Target, an AraC family regulatory helix-turn-helix protein from an unclassified Pseudomonas (possibly a single domain of it): MKLLFDELDLAPLHAMQLPEPNHPRLVQACRLLIESPHLELLKCALLLAVNPKTLRRWFIDDTGMTFGKWRRQAGLQLALEYLARGDSVLDVALATGYANHSAFSAMFCTRLCVSPLEFVMARRR

Starting binder, a nanobody of 115 residues: QVQLQESGGGLVQAGGSLRLSCAVSGITVSKSFEYWYRQAPGKQRELVAIIKNPDLIGYADSAKGRFTISRDNTKNTVYLQMDNLKPEDTAVYYCNAGSGFLEYWGQGTQVTVSS

Computed backbone of the complex, before any changes:
Amino acid sequence: MKLLFDELDLAPLHAMQLPEPNHPRLVQACRLLIESPHLELLKCALLLAVNPKTLRRWFIDDTGMTFGKWRRQAGLQLALEYLARGDSVLDVALATGYANHSAFSAMFCTRLCVSPLEFVMARRR
Amino acid sequence: QVQLQESGGGLVQAGGSLRLSCAVSGITVSKSFEYWYRQAPGKQRELVAIIKNPDLIGYADSAKGRFTISRDNTKNTVYLQMDNLKPEDTAVYYCNAGSGFLEYWGQGTQVTVSS
């Protein structure tokens, strides 16, 4: 069980591969998003003292991914950490901005090829 | 429980100054993002300022040069110094704290700037 979960953890990380930025301010933005996915484009732009239009463009040009998509994928990584520490699927769904368990589970399955419940059960012995 | 309590609002003449305080309990301000928002009558709530740490501070255009956000980590308190106040600054000011996916709101404090 633990060995399968460890390999499954690696597989989800590969499936969620986030393009790494080269631009120094974009690196800073990405670190903020990994730590706090609640940050929207305007908040990041204000913190980095850049125009929101410029930050949006930098994300696309440097990573090939929109700010919003990058943020959502970073949020999924944080959700995995919450689930792994034992938070309920419903609590994680609500915390990540989903209206209900089903909407969160559909997104989770699409990205990770397992349900949140399967993920949680795989970590239990 | 996380609680945020604003204080320091009131009535002030145009050109005057006010210092708002936000006492935070239940989370550590040095490990979270702190925000000031405001909402004028009939308008949507708007972001005024953000602080993550002393080197990472942001201001909306309406606040630049006049407002200063700061925090005292030993008192777990966030401040907004507002100088050269204008009637357009009249609003309810809200403190907000965010960490991870979660954000917490204060109840707000009224600021009224008379001409």

The site spans target helices and adjoining loops. At the start, the binder's CDR1 and CDR2 loops lie against a patch that includes the target's Leu32, Glu35, Lys43 and Leu47. CDR3 reaches from the target's Pro37 and His38 to a helical surface around Leu78, Tyr82 and Ala95. Numbering is sequential along each chain, with no antibody scheme, and all mutations are in the binder. Every structure and binding effect described here is computed, not measured.

What does p.Ser99Gly, in CDR3, do to the starting design?

Result: By the model, this variant is less likely to bind. Ser99 only grazes the target's Ser36 and His38, and with glycine no reliable pose emerges. So little contact hardly explains the loss, though glycine may make the loop too flexible.

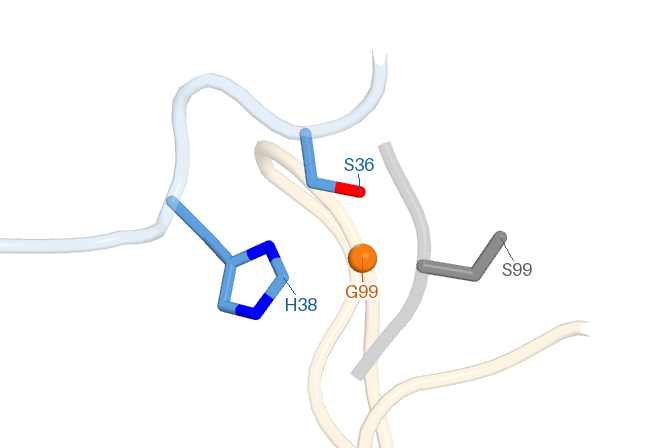
The p.Ser99Gly variant laid onto the earlier pose, with the old side chain gray, the new one orange and the target's Ser36 and His38 blue. Here and below, any dashes link polar atoms that lie close in one sampled model; the text follows the consensus of the predictions, so the two can differ.

How does p.Gly100Ala, also in CDR3, compare with the starting design?

Result: Binding becomes much less likely in the model. Gly100 hydrogen-bonds through its backbone to the target's His38, whereas the alanine variant has no dependable pose. The close approach may need glycine's small size or its unusual backbone angles.

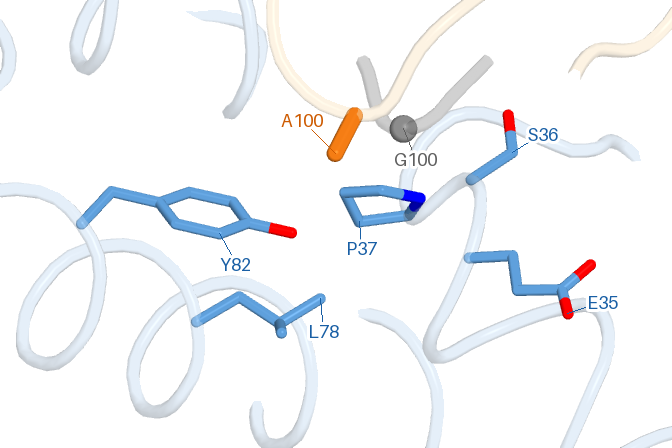
Close-up of p.Gly100Ala with the target's Glu35, Ser36, Pro37, Leu78 and Tyr82.

What happens with p.Phe101Leu in CDR3?

Result: The model makes this variant more likely to bind, and it becomes the running best. Like phenylalanine, leucine nestles against the target's Pro37, Gly75, Leu78, Ala79, Tyr82, Ala95 and Thr96. It adds a backbone hydrogen bond to Tyr82, which the binder's Leu102 now also touches. A smaller nonpolar side chain seems to seat the loop better in this largely hydrophobic pocket.

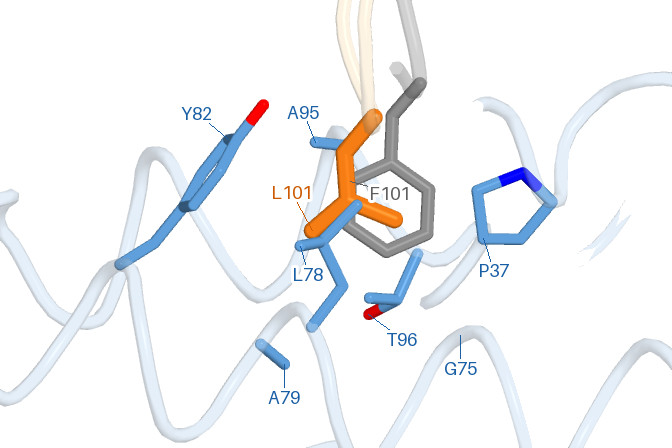
Close-up of p.Phe101Leu among target residues including Leu78, Ala79, Tyr82 and Ala95.

With Leu101 carried forward, what does p.Leu102Phe do in CDR3?

Result: This variant is more likely to bind, by the model, and takes over as the running best. Leu102 rests on the target's Tyr82, while phenylalanine covers Tyr82, Asp91 and Ala95. The broad ring probably suits this surface beside the pocket. The gain comes even though the binder's Leu56 loses the target's Leu32, and Leu101 loses the target's Pro37.

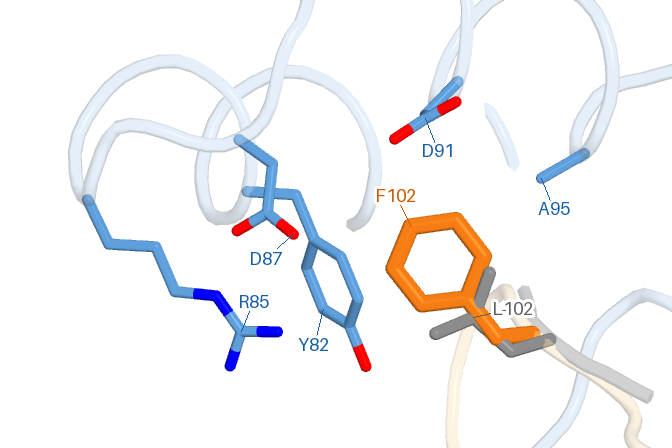
Close-up of p.Leu102Phe with the target's Tyr82, Arg85, Asp87, Asp91 and Ala95.

How does p.Leu101Phe fare alongside Phe102?

Result: The model rates it much less likely to bind than the running best. Phenylalanine touches more of the target, adding Pro37, His38 and Ala95, but the backbone hydrogen bond to Tyr82 disappears. The binder's Phe33 also loses the target's Glu35, and Phe102 loses the target's Asp91. The ring may be bulky enough to unseat its neighbours, so more contact need not mean a better fit.

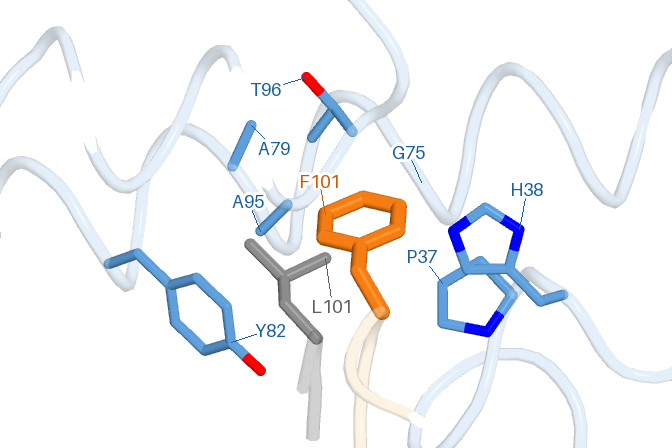
Close-up of p.Leu101Phe with target residues including Pro37, His38, Tyr82 and Ala95.

What is the effect of p.Tyr59Leu in CDR2?

Result: The modelled likelihood of binding is about the same, and Tyr59 stays. Either side chain merely brushes the target's Leu46, which suggests that this position contributes little.

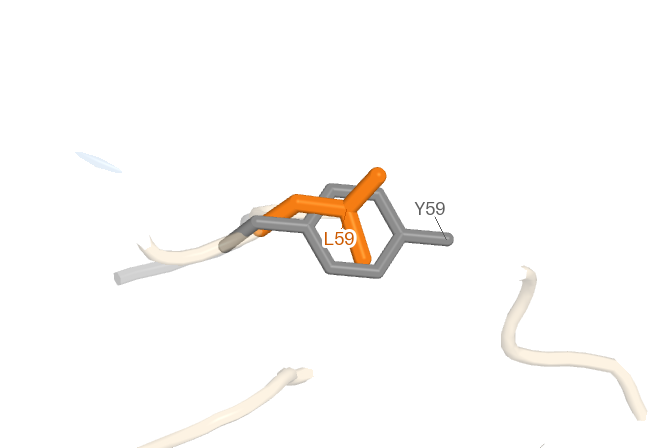
Close-up of p.Tyr59Leu, with no target residue near enough to be drawn.

What about p.Ile57Leu, in the same loop?

Result: By the model, binding is about as likely as before, so Ile57 remains. Both residues sit at the fringe of the target's Leu46 and Leu47. Exchanging similar nonpolar side chains at the rim apparently matters little.

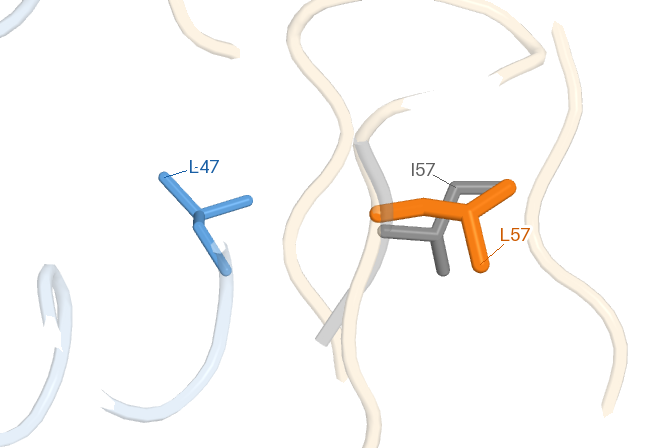
Close-up of p.Ile57Leu with the target's Leu47.

How does the model judge p.Leu101Tyr in CDR3?

Result: It finds the variant much less likely to bind. Leucine fills the pocket lined by the target's Gly75, Leu78, Ala79, Tyr82 and Thr96, but tyrosine yields no trustworthy pose. It probably shares phenylalanine's problem of bulk, and it brings a hydroxyl into mostly nonpolar surroundings.

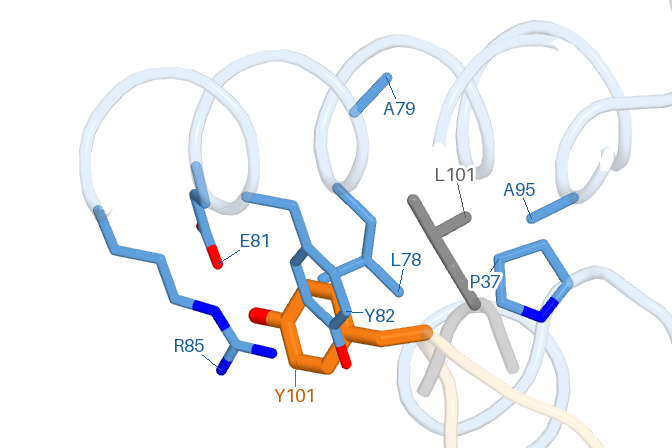
The p.Leu101Tyr variant laid onto the earlier pose, with target residues including Leu78, Ala79, Glu81 and Tyr82.

What follows from p.Phe33Asn in CDR1?

Result: The predicted chance of binding falls sharply. Phe33 lies across the target's Leu32, Glu35, Ser36, Leu39 and Leu47, and with asparagine the model cannot place the binder with confidence. A short polar amide is presumably poor cover for this leucine-rich patch.

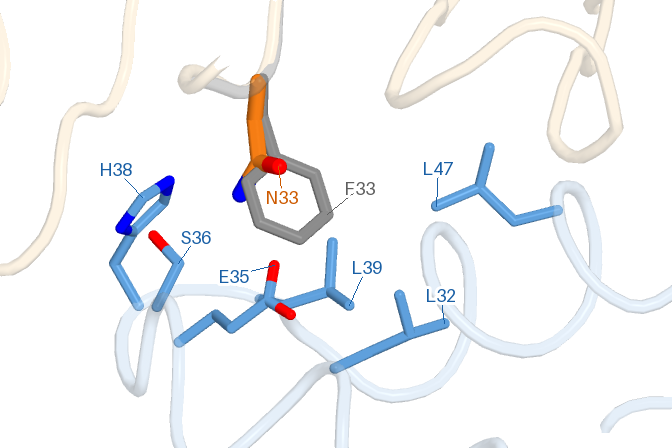
The p.Phe33Asn variant laid onto the earlier pose, with target residues including Leu32, Leu39 and Leu47.

How does p.Leu101Gln in CDR3 compare with the running best?

Result: The variant is far less likely to bind, by the model. Leucine's pocket contacts and backbone bond to the target's Tyr82 give way to an uncertain pose. Glutamine is close to leucine in size, so the likely cost is burying a polar amide.

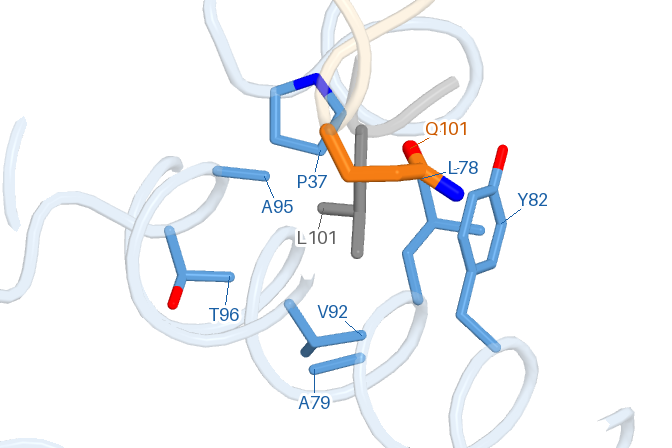
The p.Leu101Gln variant laid onto the earlier pose, with target residues including Leu78, Tyr82, Val92 and Ala95.

What does p.Ile50Pro do in CDR2?

Result: In the model, it leaves the binder much less likely to bind. Isoleucine presses against the target's Lys43 and Leu47, while proline meets Leu46 instead. A salt bridge from the binder's Glu103 to the target's Lys43 appears but does not make up the difference. Proline has less reach and no backbone NH, so it may also disturb the strand.

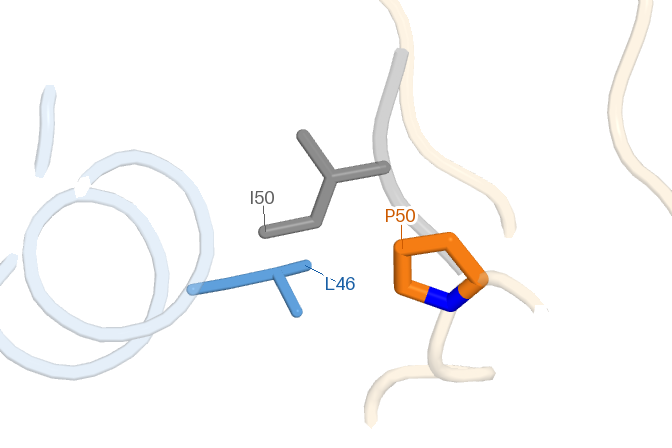
Close-up of p.Ile50Pro, with the old binder laid onto the new pose and the target's Leu46 drawn.

And what does p.Phe102Pro do in CDR3?

Result: Modelled binding is much less likely. Phenylalanine's contacts with the target's Tyr82, Asp91 and Ala95 vanish, proline makes no lasting replacement, and the pose moves. The binder's Phe33 and Gly100 both lose the target's Glu35, and Leu101 loses the target's Leu78, although the binder's Leu47 picks up the target's Leu46. Proline probably reshapes the loop as well as removing a broad contact surface.

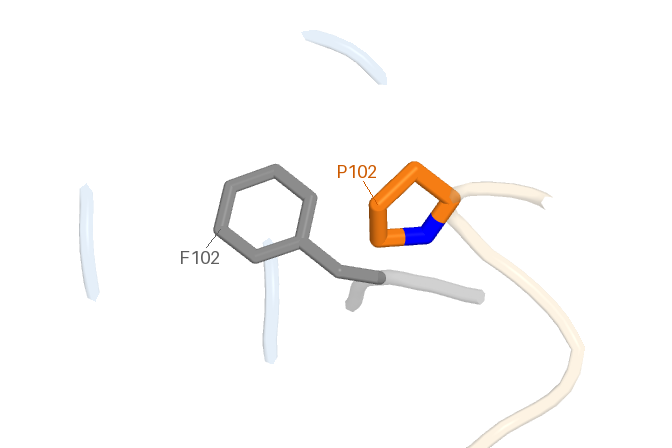
Close-up of p.Phe102Pro, with the old binder laid onto the new pose and no target residue near enough to be drawn.

What comes of p.Gly98Thr in CDR3?

Result: The variant is more likely to bind, according to the model, and is the new running best. Glycine scarcely reaches the target's Ser36, whereas threonine hydrogen-bonds to it and leans on His38. A small side chain with both a hydroxyl and a methyl seems well matched to this polar target loop.

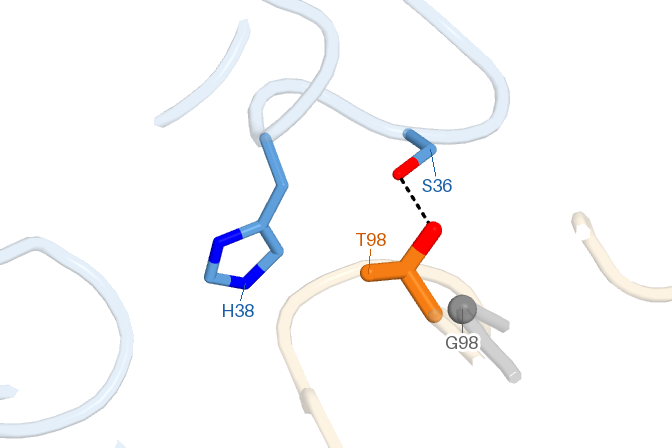
Close-up of p.Gly98Thr with the target's Ser36 and His38.

With Thr98 carried forward, how does p.Leu101Gln fare?

Result: Once again the model finds it much less likely to bind. Leu101 now has backbone hydrogen bonds to the target's His38 and Tyr82, along with its pocket contacts, while glutamine gives no settled pose. Seeing this in both backgrounds supports the inference that the pocket disfavors a polar side chain.

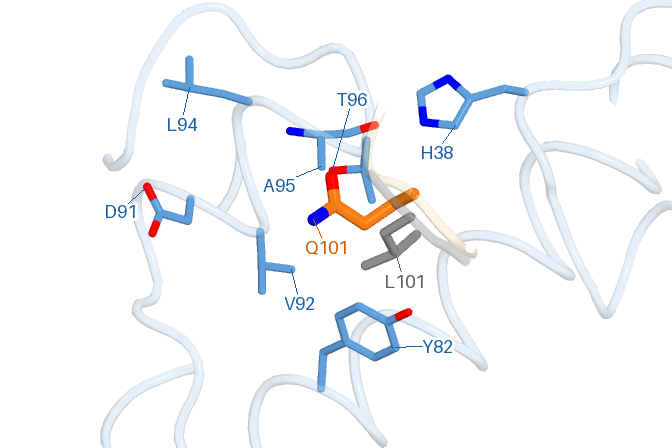
The p.Leu101Gln variant laid onto the earlier pose, with target residues including His38, Tyr82, Val92 and Thr96.

What is the outcome of p.Tyr35Trp in CDR1?

Result: The likelihood of binding drops steeply in the model. In the running best, Tyr35 only skims the target's Leu39 and Lys43, and tryptophan makes fuller contact with both. However, the binder's Ile50 loses the target's Lys43, and Thr98 loses its hydrogen bond to the target's Ser36. The larger ring may crowd out more useful interactions.

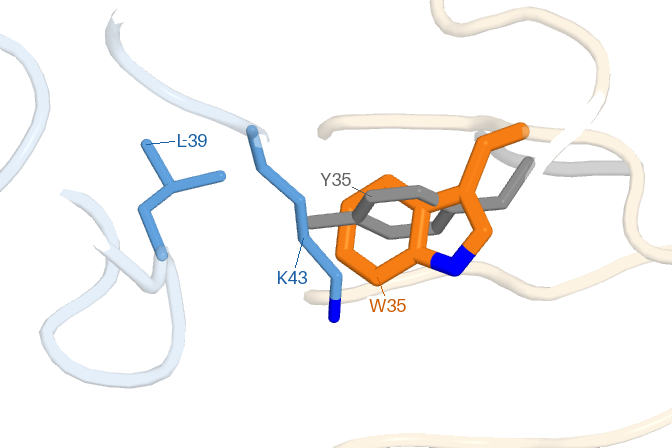
Close-up of p.Tyr35Trp with the target's Leu39 and Lys43.

How does p.Leu101Ile in CDR3 compare?

Result: It is about equally likely to bind, by the model, and Leu101 is kept. Isoleucine retains the target's Leu78, Tyr82 and Thr96 and trades Gly75 and Ala79 for Val92 and Ala95. The backbone bond to His38 survives, but the one to Tyr82 does not. That bond thus looks dispensable when the side chain is nonpolar and of suitable size.

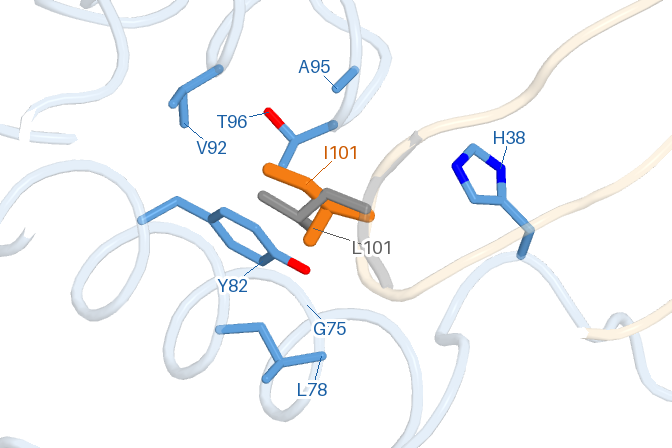
Close-up of p.Leu101Ile with target residues including His38, Leu78, Tyr82, Val92 and Ala95.

What does p.Phe33His do in CDR1?

Result: The model judges binding far less likely. Phenylalanine spans the target's Leu32, Glu35, Ser36, Leu39 and Leu47, but histidine produces no credible pose. Taken with asparagine, this suggests that the patch needs a large hydrophobic surface, which a smaller polar ring cannot supply.

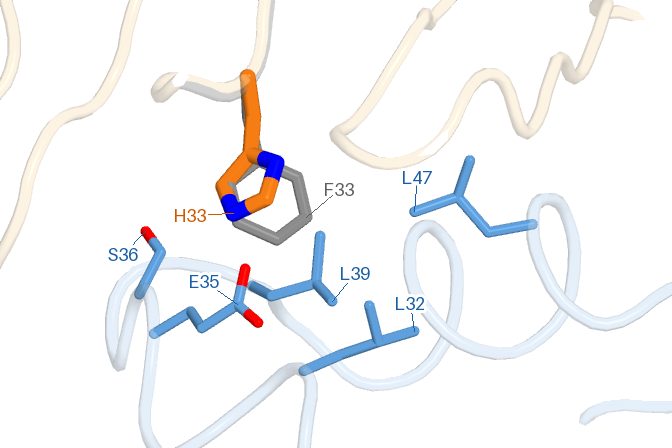
The p.Phe33His variant laid onto the earlier pose, with the target's Leu32, Glu35, Ser36, Leu39 and Leu47.

What happens with p.Gly58Gln in CDR2?

Result: By the model, this variant is much less likely to bind. Gly58 makes only glancing contact with the target's Leu46 and Leu47, and the glutamine variant cannot be placed reliably. The contacts do not explain so large a loss, though there may be no room for a long polar side chain.

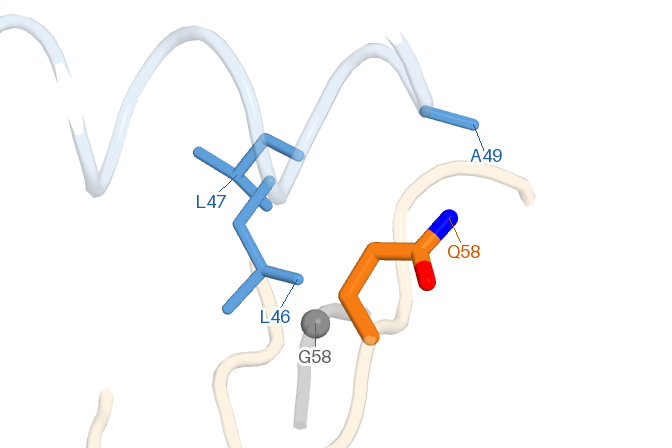
Close-up of p.Gly58Gln with the target's Leu46, Leu47 and Ala49.

The best design overall carries p.Gly98Thr, p.Phe101Leu and p.Leu102Phe. By the model it is much more likely to bind than the starting nanobody, and its interface is predicted with moderate confidence.

Final sequence: QVQLQESGGGLVQAGGSLRLSCAVSGITVSKSFEYWYRQAPGKQRELVAIIKNPDLIGYADSAKGRFTISRDNTKNTVYLQMDNLKPEDTAVYYCNATSGLFEYWGQGTQVTVSS

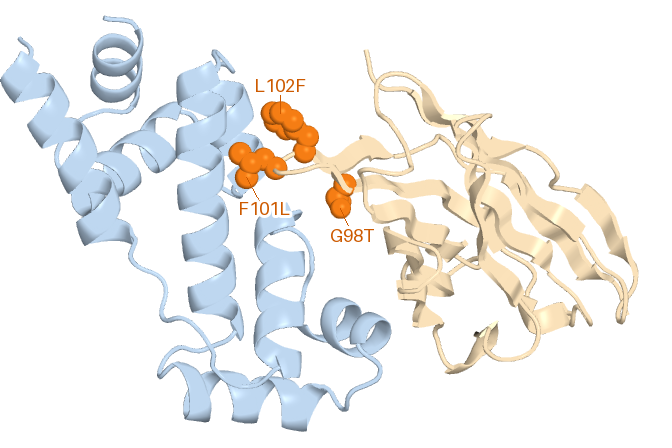
The whole final complex, with the target pale blue, the binder pale orange and the side chains changed by p.Gly98Thr, p.Phe101Leu and p.Leu102Phe as orange spheres.

For this target, the predictions favor a binder that covers two hydrophobic areas and hydrogen-bonds to the loop between them. The pocket around the target's Leu78 and Tyr82 is best served by a medium aliphatic side chain, leucine or isoleucine, at binder position 101. Next door, phenylalanine at 102 suits the surface of the target's Tyr82, Asp91 and Ala95. The patch of target Leu32, Leu39 and Leu47 favors phenylalanine at binder position 33, with the binder's Ile50 and Leu56 also meeting the target's Leu47.

In between, the predictions favor threonine at binder position 98 for the target's Ser36 and His38, serine over glycine at 99, and glycine at 100, whose backbone bonds to the target's Glu35 in the final design. The binder's Lys52 forms a salt bridge with that same Glu35, and its framework Tyr37 hydrogen-bonds to the target's Lys43, though neither is tested by mutation. Binder positions 57 and 59 tolerate leucine without predicted gain.

The predictions disfavor aromatic or polar side chains at binder position 101, polar ones at 33, proline at 50 or 102, and added bulk at 35, 58 or 100.